# Shaping a minibinder against a bacterial EndoU domain

The target was a bacterial EndoU nuclease domain-containing protein from Flavobacterium sediminis.

Target sequence: MGLEKHLDELVEIINKRKNSFLKYSSKFDENFINHLSGDVEIIKPKLSDIWINSKEWLYRGLQGQGGHWLNESLIVRDIIYPSGISKVKDIPPDIPFRARIGVKSLKGKLFPKNEISSMFPRNWSKERIMEEVAFVYENAQKDASLTKRMATNSNFGKIEGECTNGFKILIEIDINGNIMNAYPKL

Starting binder: MREITPEQRAAIEAILAAADPDGNYRLNNKQLELFLELQDQFEERFGFTEEEFDEALAEVLMEL

Predicted complex (target, then binder):
Amino acid sequence: MGLEKHLDELVEIINKRKNSFLKYSSKFDENFINHLSGDVEIIKPKLSDIWINSKEWLYRGLQGQGGHWLNESLIVRDIIYPSGISKVKDIPPDIPFRARIGVKSLKGKLFPKNEISSMFPRNWSKERIMEEVAFVYENAQKDASLTKRMATNSNFGKIEGECTNGFKILIEIDINGNIMNAYPKL
Amino acid sequence: MREITPEQRAAIEAILAAADPDGNYRLNNKQLELFLELQDQFEERFGFTEEEFDEALAEVLMEL
């Protein structure tokens, strides 16, 4: 298999996902990138379950959320997958990973996310992520089996499909089909 | 936890209204910075620690 054939295949794949993004770019919610980059949720406490933060971490009424794309507003607190890796720079740059993250304020306060975050490959741009999400979204328009949960007024729908890098992406959609969130399914 | 006064409750409600005007309980980076600045001002004005503010915030949120 020659180098020319491999390059032709790569160009075709790249063009395919770029075309998907051109077709579906308007389906992305205006807050999609903010959530992907990490935002903070104000959590209404329950009578029975109130967490008390240490002095380094704020009370759990303000919690990190999203954060599926590594950027300067995120701190990696722990690497869960691949196992045995302690430093972000040692994660293979082209695979998705799992980590505990925190959203960092400008003054350095950290707002941890309670759930482990599934992270897109650290060498992907946000533009690459949107192209890959649009590619999966387009395939779901053609194959109803990729829709794993229908959206309602109160719950996001779920689409699951392979991106062009071969791993699965989960996409959350609202009742109008707008793309609200996405992350690797690991 | 210390009980909060009506003035302190109103101030926390004002922080929420300023930083989260759409009431969706989500703060992007800009909204987060505003919330934290107003929290700092609240803590200084009323002599609250961060933990006391967190408890007061929780009480206000439970009653909304």
């Amino acid at each position: 298999m020659g180098l020319e054939k491999h390059l032709d295949e790569l160009v075709e794949i790249i063009n395919k996902r770029k075309n998907s993004f051109l077709k579906y770019s308007s389906k992305f919610d205006e807050n999609f990138i903010n959530h992907l980059s990490g935002d903070v949720e104000i959590i209404k406490p329950k009578l029975s379950d109130i967490w008390i933060n240490s002095k380094e971490w704020l009370y759990r009424g303000l919690q990190g959320q999203g954060g599926h794309w590594l950027n300067e507003s995120l701190i990696v607190r722990d690497i869960i997958y691949p196992s045995g890796i302690s430093k972000v720079k040692d994660i293979p740059p082209d695979i998705p990973f799992r980590a505990r993250i925190g959203v960092k304020s400008l003054k350095g306060k950290l707002f941890p996310k309670n759930e482990i975050s599934s992270m897109f490959p650290r060498n992907w741009s946000k533009e690459r992520i949107m192209e890959e999400v649009a590619f999966v979204y387009e395939n779901a328009q053609k194959d109803a089996s990729l829709t794993k949960r229908m959206a309602t007024n109160s719950n996001f729908g779920k689409i699951e499909g392979e991106c062009t890098n071969g791993f699965k992406i989960l996409i959350e959609i609202d009742i109008n089909g707008n793309i609200m969130n996405a992350y690797p399914k690991l | 936890m210390r009980e909060i006064t009506p003035e302190q409750r109103a101030a926390i409600e004002a922080i929420l209204a300023a930083a989260d005007p759409d009431g969706n309980y989500r703060l992007n980076n800009k909204q987060l910075e505003l919330f934290l600045e107003l929290q700092d001002q609240f803590e200084e004005r009323f002599g609250f620690t961060e933990e006391e503010f967190d408890e007061a915030l929780a009480e206000v949120l439970m009653e909304l």

All structures and binding outcomes here came from computed models of the complex, and none was measured.

## The binder's loop and helices

The first mutant was L27V+E50Q. In the binder's loop, L27 made a backbone hydrogen bond with target V40 and rested against target I42, while E50, in helix 3, formed a salt bridge with target K109. The mutant scored far below the starting design, which remained the baseline. No reliable binding pose emerged. Shortening the leucine or removing the charge could have been responsible.

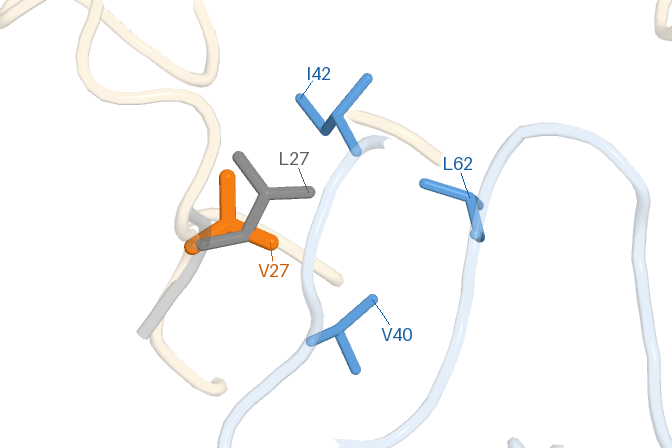
L27V beside target V40, I42 and L62, with the old side chain gray, the new one orange and target residues blue. These views use one predicted model apiece and draw its polar contacts as dashes; the text counts only contacts that most of the models share.

Next came N29L+F48Y+M62L. N29, in helix 2, hydrogen-bonded to target S73, loop residue F48 had no consistent partner, and M62, in helix 3, lay against target P45, L47 and I50. The modelled interface improved, making this the baseline. L29 leaned on target S73, Y48 remained unengaged, and binder L62 kept methionine's partners. Binder R26 also reached target D39 and Q65. Leucine may have suited the hydrophobic patch better than flexible methionine, though no substitution was tested alone.

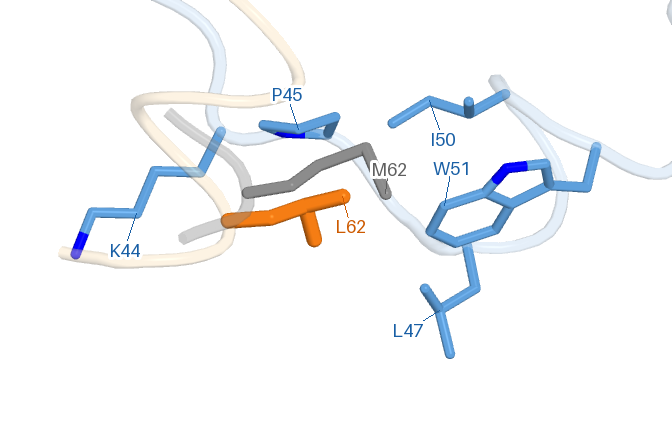
M62L among target K44, P45, L47, I50 and W51.

D54R+E55Q removed two negative charges from helix 3, where D54 grazed target Y59 and G61 and E55 made no lasting contact. It outperformed the baseline in silico and was carried forward. R54 settled against target R60, and Q55 brushed target W57. Because the two arginines share a charge, their contact probably reflected the longer side chain's reach.

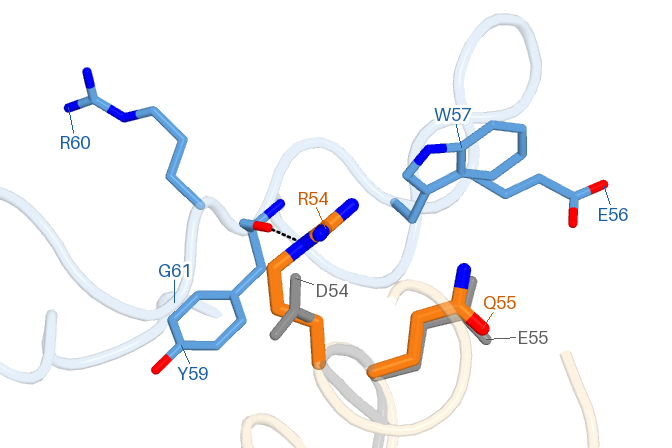
D54R+E55Q near target W57, Y59, R60 and G61.

E50L+Q55S changed the residues that paired with target K109 and brushed target W57. It scored below the baseline and was dropped. L50 only skimmed target L58, and S55 found no stable partner. Losing the salt bridge plausibly outweighed new contacts elsewhere, including those between binder R54 and target L58.

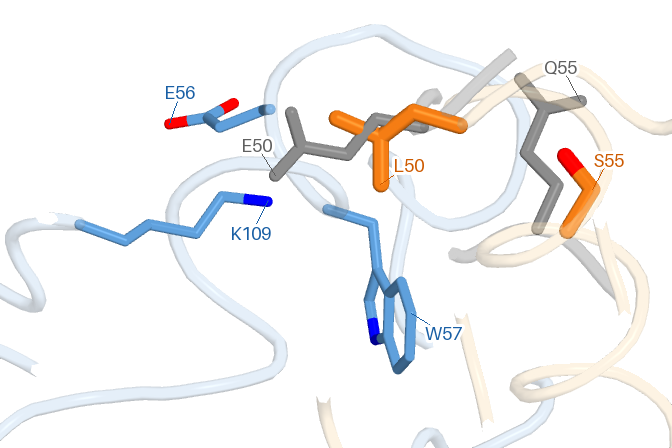
E50L+Q55S with target E56, W57 and K109.

R26Y+L27F+E50Q combined the K109-facing glutamate with two loop positions: R26, against target D39 and E41, and L27, beside target V40 and I42. The modelled interface deteriorated, so the baseline stood. Y26 added contact with target Q65 and a hydrogen bond to target E41, and F27 retained leucine's contacts. Q50 held target K109 by a hydrogen bond alone, again suggesting that the charge mattered, although the aromatic rings may have carried their own cost.

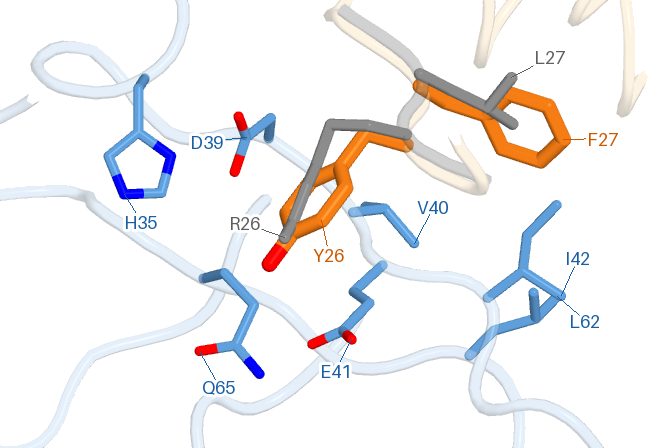
R26Y+L27F alongside target D39, V40, E41, I42 and Q65.

## The hydrophobic faces of the helices

In L36F+E51L, the original helix 2 leucine touched target F111, and the helix 3 glutamate lay against target W57 and hydrogen-bonded to it. This mutant underperformed in silico and was set aside. F36 reached target L62 as well as F111, and L51 shifted to target L58. However, binder F35 lost target L62, and binder E33 lost its hydrogen bond to the target L106 backbone. The larger ring may have displaced its neighbours.

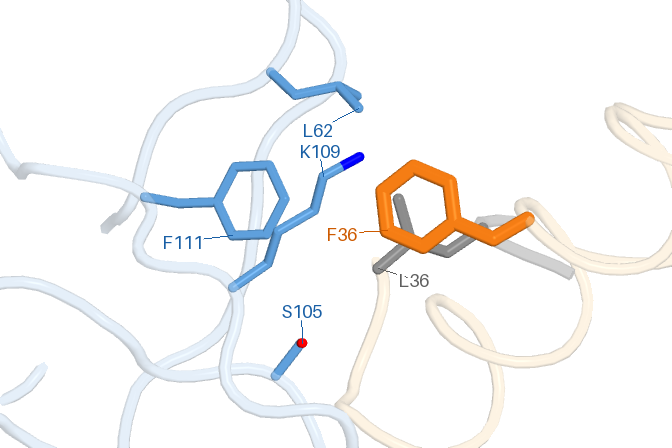
L36F among target L62, S105, K109 and F111.

L57V+L61K altered two helix 3 leucines, the first grazing target Y59 and the second resting on target P45. It scored far below the baseline and was discarded. V57 only brushed target I42, while K61 lay against I42 and hydrogen-bonded to its backbone. Neither K61 nor binder L62 now covered target P45, and a new polar bond was probably poor compensation for that nonpolar contact.

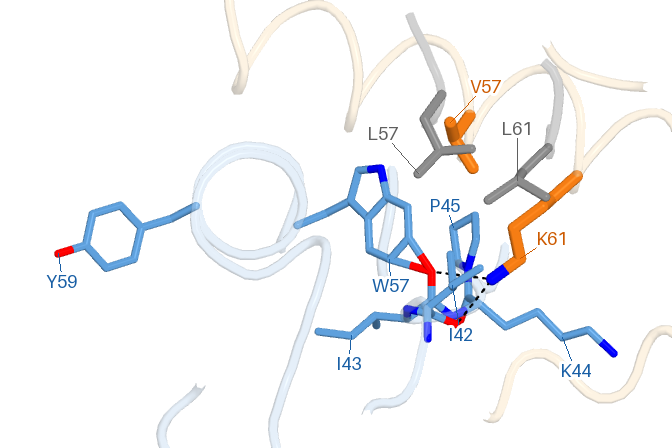
L57V+L61K near target I42, P45, W57 and Y59.

L32S+L62M changed a helix 2 leucine lying against target V40 and F111, and restored methionine where binder L62 met target P45, K46, L47 and I50. The modelled interface deteriorated sharply, and neither substitution was kept. The binder could not be placed with confidence. Since methionine had supported a pose in the starting design, small, polar serine at a hydrophobic site was the likelier cause.

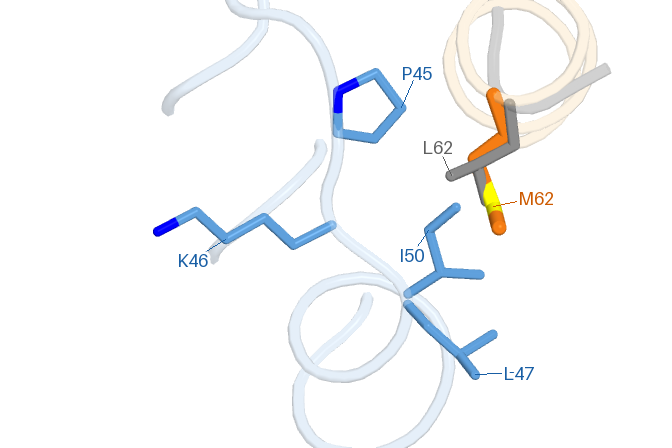
L62M beside target P45, K46, L47 and I50.

F35V+D40Y+L61N spanned two helices. Binder F35 contacted target L62, D40 skimmed target K107, and L61 sat on target P45. The mutant underperformed heavily in silico, leaving the baseline unchanged. V35 scarcely reached target L62, Y40 had no regular partner, and N61 moved to target I42. Binder A58 also lost target P45. Thinner hydrophobic packing on both helices was a likely explanation.

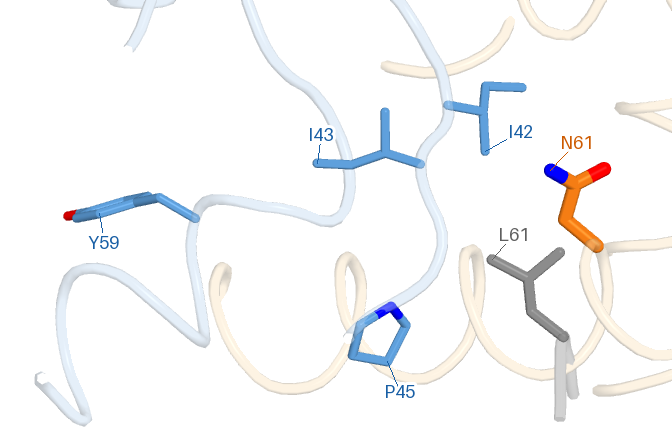
L61N with target I42, I43, P45 and Y59.

## Along the target strand and around W57

L27K+A58Y replaced the loop leucine beside target V40 and I42, and a helix 3 alanine nestled against target P45, I50 and Y59. It scored far below the baseline and was not retained. The prediction gave no dependable pose. Lysine may have brought charge to a nonpolar site, or tyrosine may have overfilled the alanine's space.

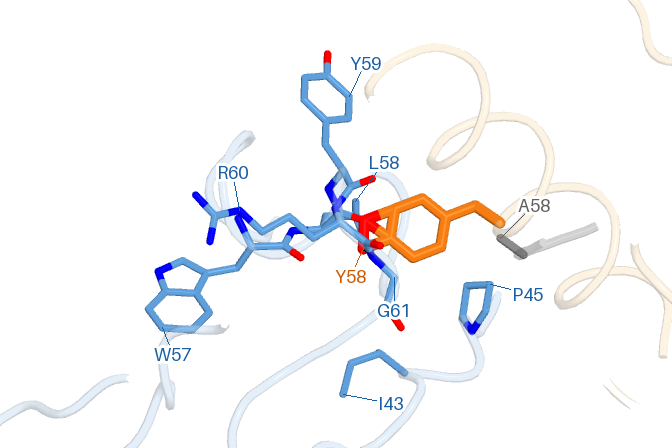
A58Y surrounded by target I43, P45, W57 and Y59.

L27I+L29E+E33D changed the same loop leucine, along with L29, against target S73, and E33, which touched target S105 and L106 and bonded to the latter's backbone. The modelled interface deteriorated greatly, and the baseline held. Yet I27 and D33 preserved their positions' hydrogen bonds, and E29 formed one with target S73. Although D33 no longer reached target S105, the contacts did not explain so large a decline.

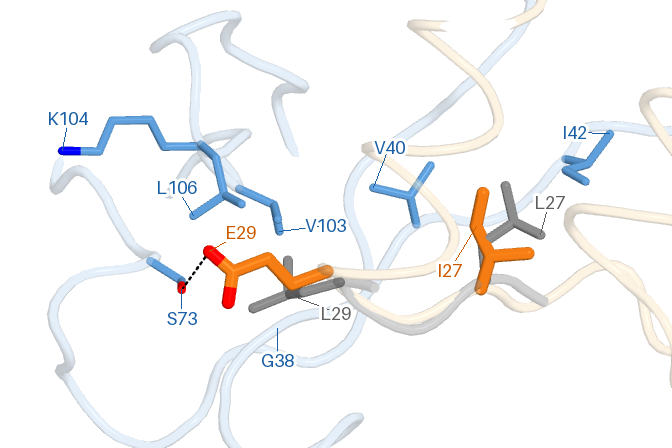
L27I+L29E near target V40, I42, S73 and L106.

D20V+L27I paired that isoleucine substitution with one at loop residue D20, which lightly touched target I42. It underperformed in silico and was dropped. V20 remained peripheral, while I27 kept leucine's contacts and added packing against target V40. The contacts offered no clear cause, though isoleucine's branching near the backbone might have strained the loop.

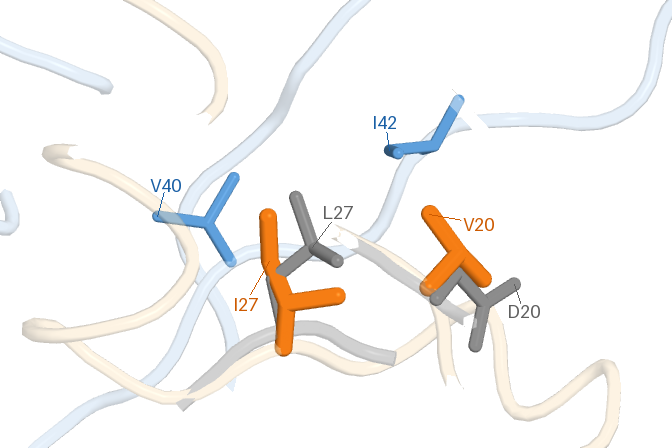
D20V+L27I beside target V40 and I42.

L27G+E51D removed the side chain resting on target I42 and shortened the one bonded to target W57. Scoring far below the baseline, it was also discarded. D51 disengaged, and the loop slid along the target strand: binder G27 took over the backbone bond to I42 from Y25, and binder L29 bonded to V40. Leucine's side chain may have helped hold this pairing in register.

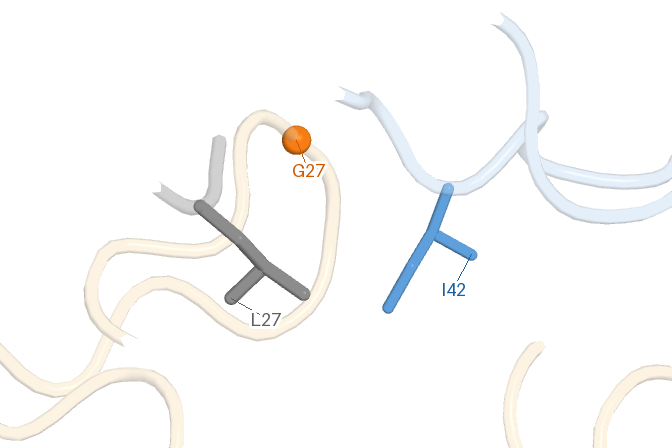
L27G at target I42, with the old binder laid onto the new pose.

R26V+E51N replaced the loop arginine lying against target D39 and E41, and the glutamate bonded to target W57. It outperformed the baseline in silico and took its place. V26 touched only target D39, and N51 had no persistent contact, so new contacts could not explain the gain. Valine favors extended backbones and may have steadied the loop, but its effect could not be separated from asparagine's.

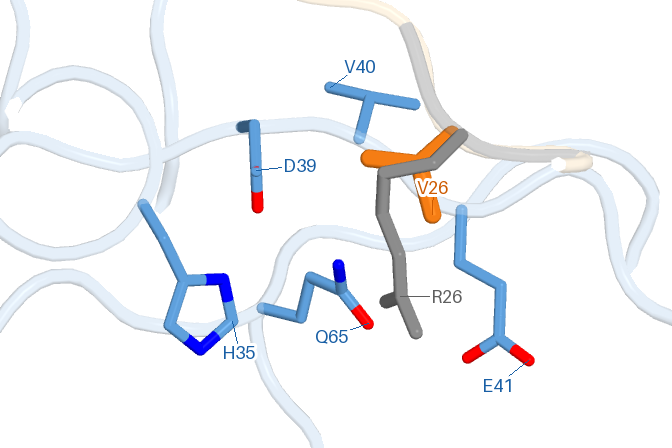
R26V near target H35, D39, E41 and Q65.

V26R+R54M restored arginine where valine touched target D39, and replaced R54, which now stretched across target W57, Y59, R60 and G61. The mutant scored below the new baseline and was set aside. R26 formed salt bridges with target D39 and E41 and a hydrogen bond with target H35, while M54 retained only target G61. The added polar contacts apparently failed to offset the loss of valine, of R54's broad packing, or of both.

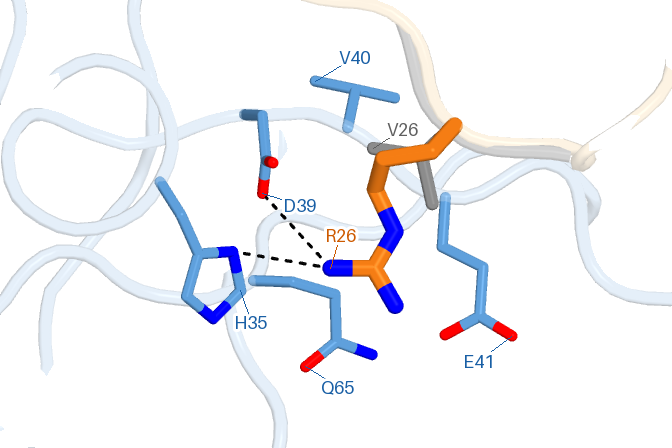
V26R with target H35, D39, E41 and Q65.

L27E+L61V changed the leucine beside target V40 and I42 and the one on target P45. The modelled interface deteriorated severely, and the baseline stayed. No trustworthy pose was found. A charge beside nonpolar I42 and a shorter reach toward P45 were both plausible causes.

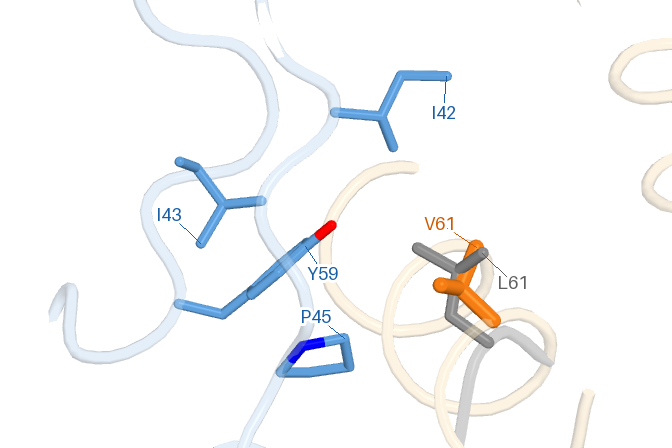
L61V near target I42, I43, P45 and Y59, with the mutant laid onto the earlier design's pose.

## The interface as a whole

The best design was the baseline established by R26V+E51N. It carried R26V+N29L+F48Y+E51N+D54R+E55Q+M62L and scored far above the start, with a confidently predicted interface.

Final binder: MREITPEQRAAIEAILAAADPDGNYVLNLKQLELFLELQDQFEERFGYTENEFRQALAEVLLEL

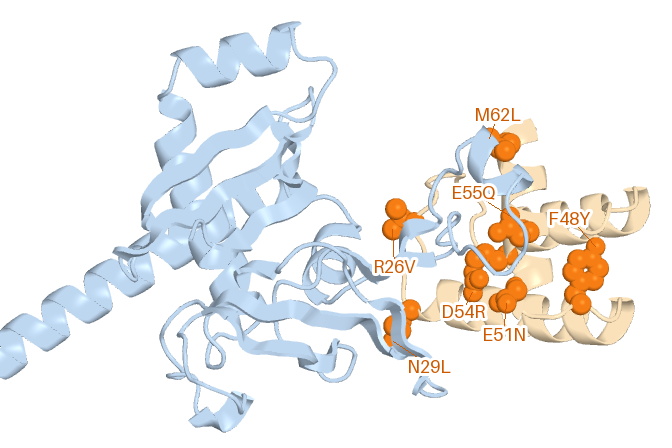
The final complex, with the target pale blue, the binder pale orange and side chains that differ from the start as orange spheres.

The predictions favored a binder loop whose Y25 and L27 paired backbone to backbone with target I42 and V40. Every mutant replacing L27 underperformed, although each carried other substitutions. At binder position 26, valine featured in the best design, and salt bridges there were no guarantee of improvement.

On the helices, the models favored hydrophobic coverage: L32 and L36 on target F111, F35 on target L62, and small A58 with leucines 61 and 62 around target P45. At the edges, they favored a long arginine at 54 across the target's W57 to G61 segment and glutamate at 50 facing target K109. The best design also kept E33 bonded to the target L106 backbone and E37 paired with target K107.

The predictions argued against shrinking the central hydrophobic side chains or making them polar, adding bulky rings at binder positions 36 or 58, and neutralizing E50, with the caution that these substitutions were only ever tested in combination with others.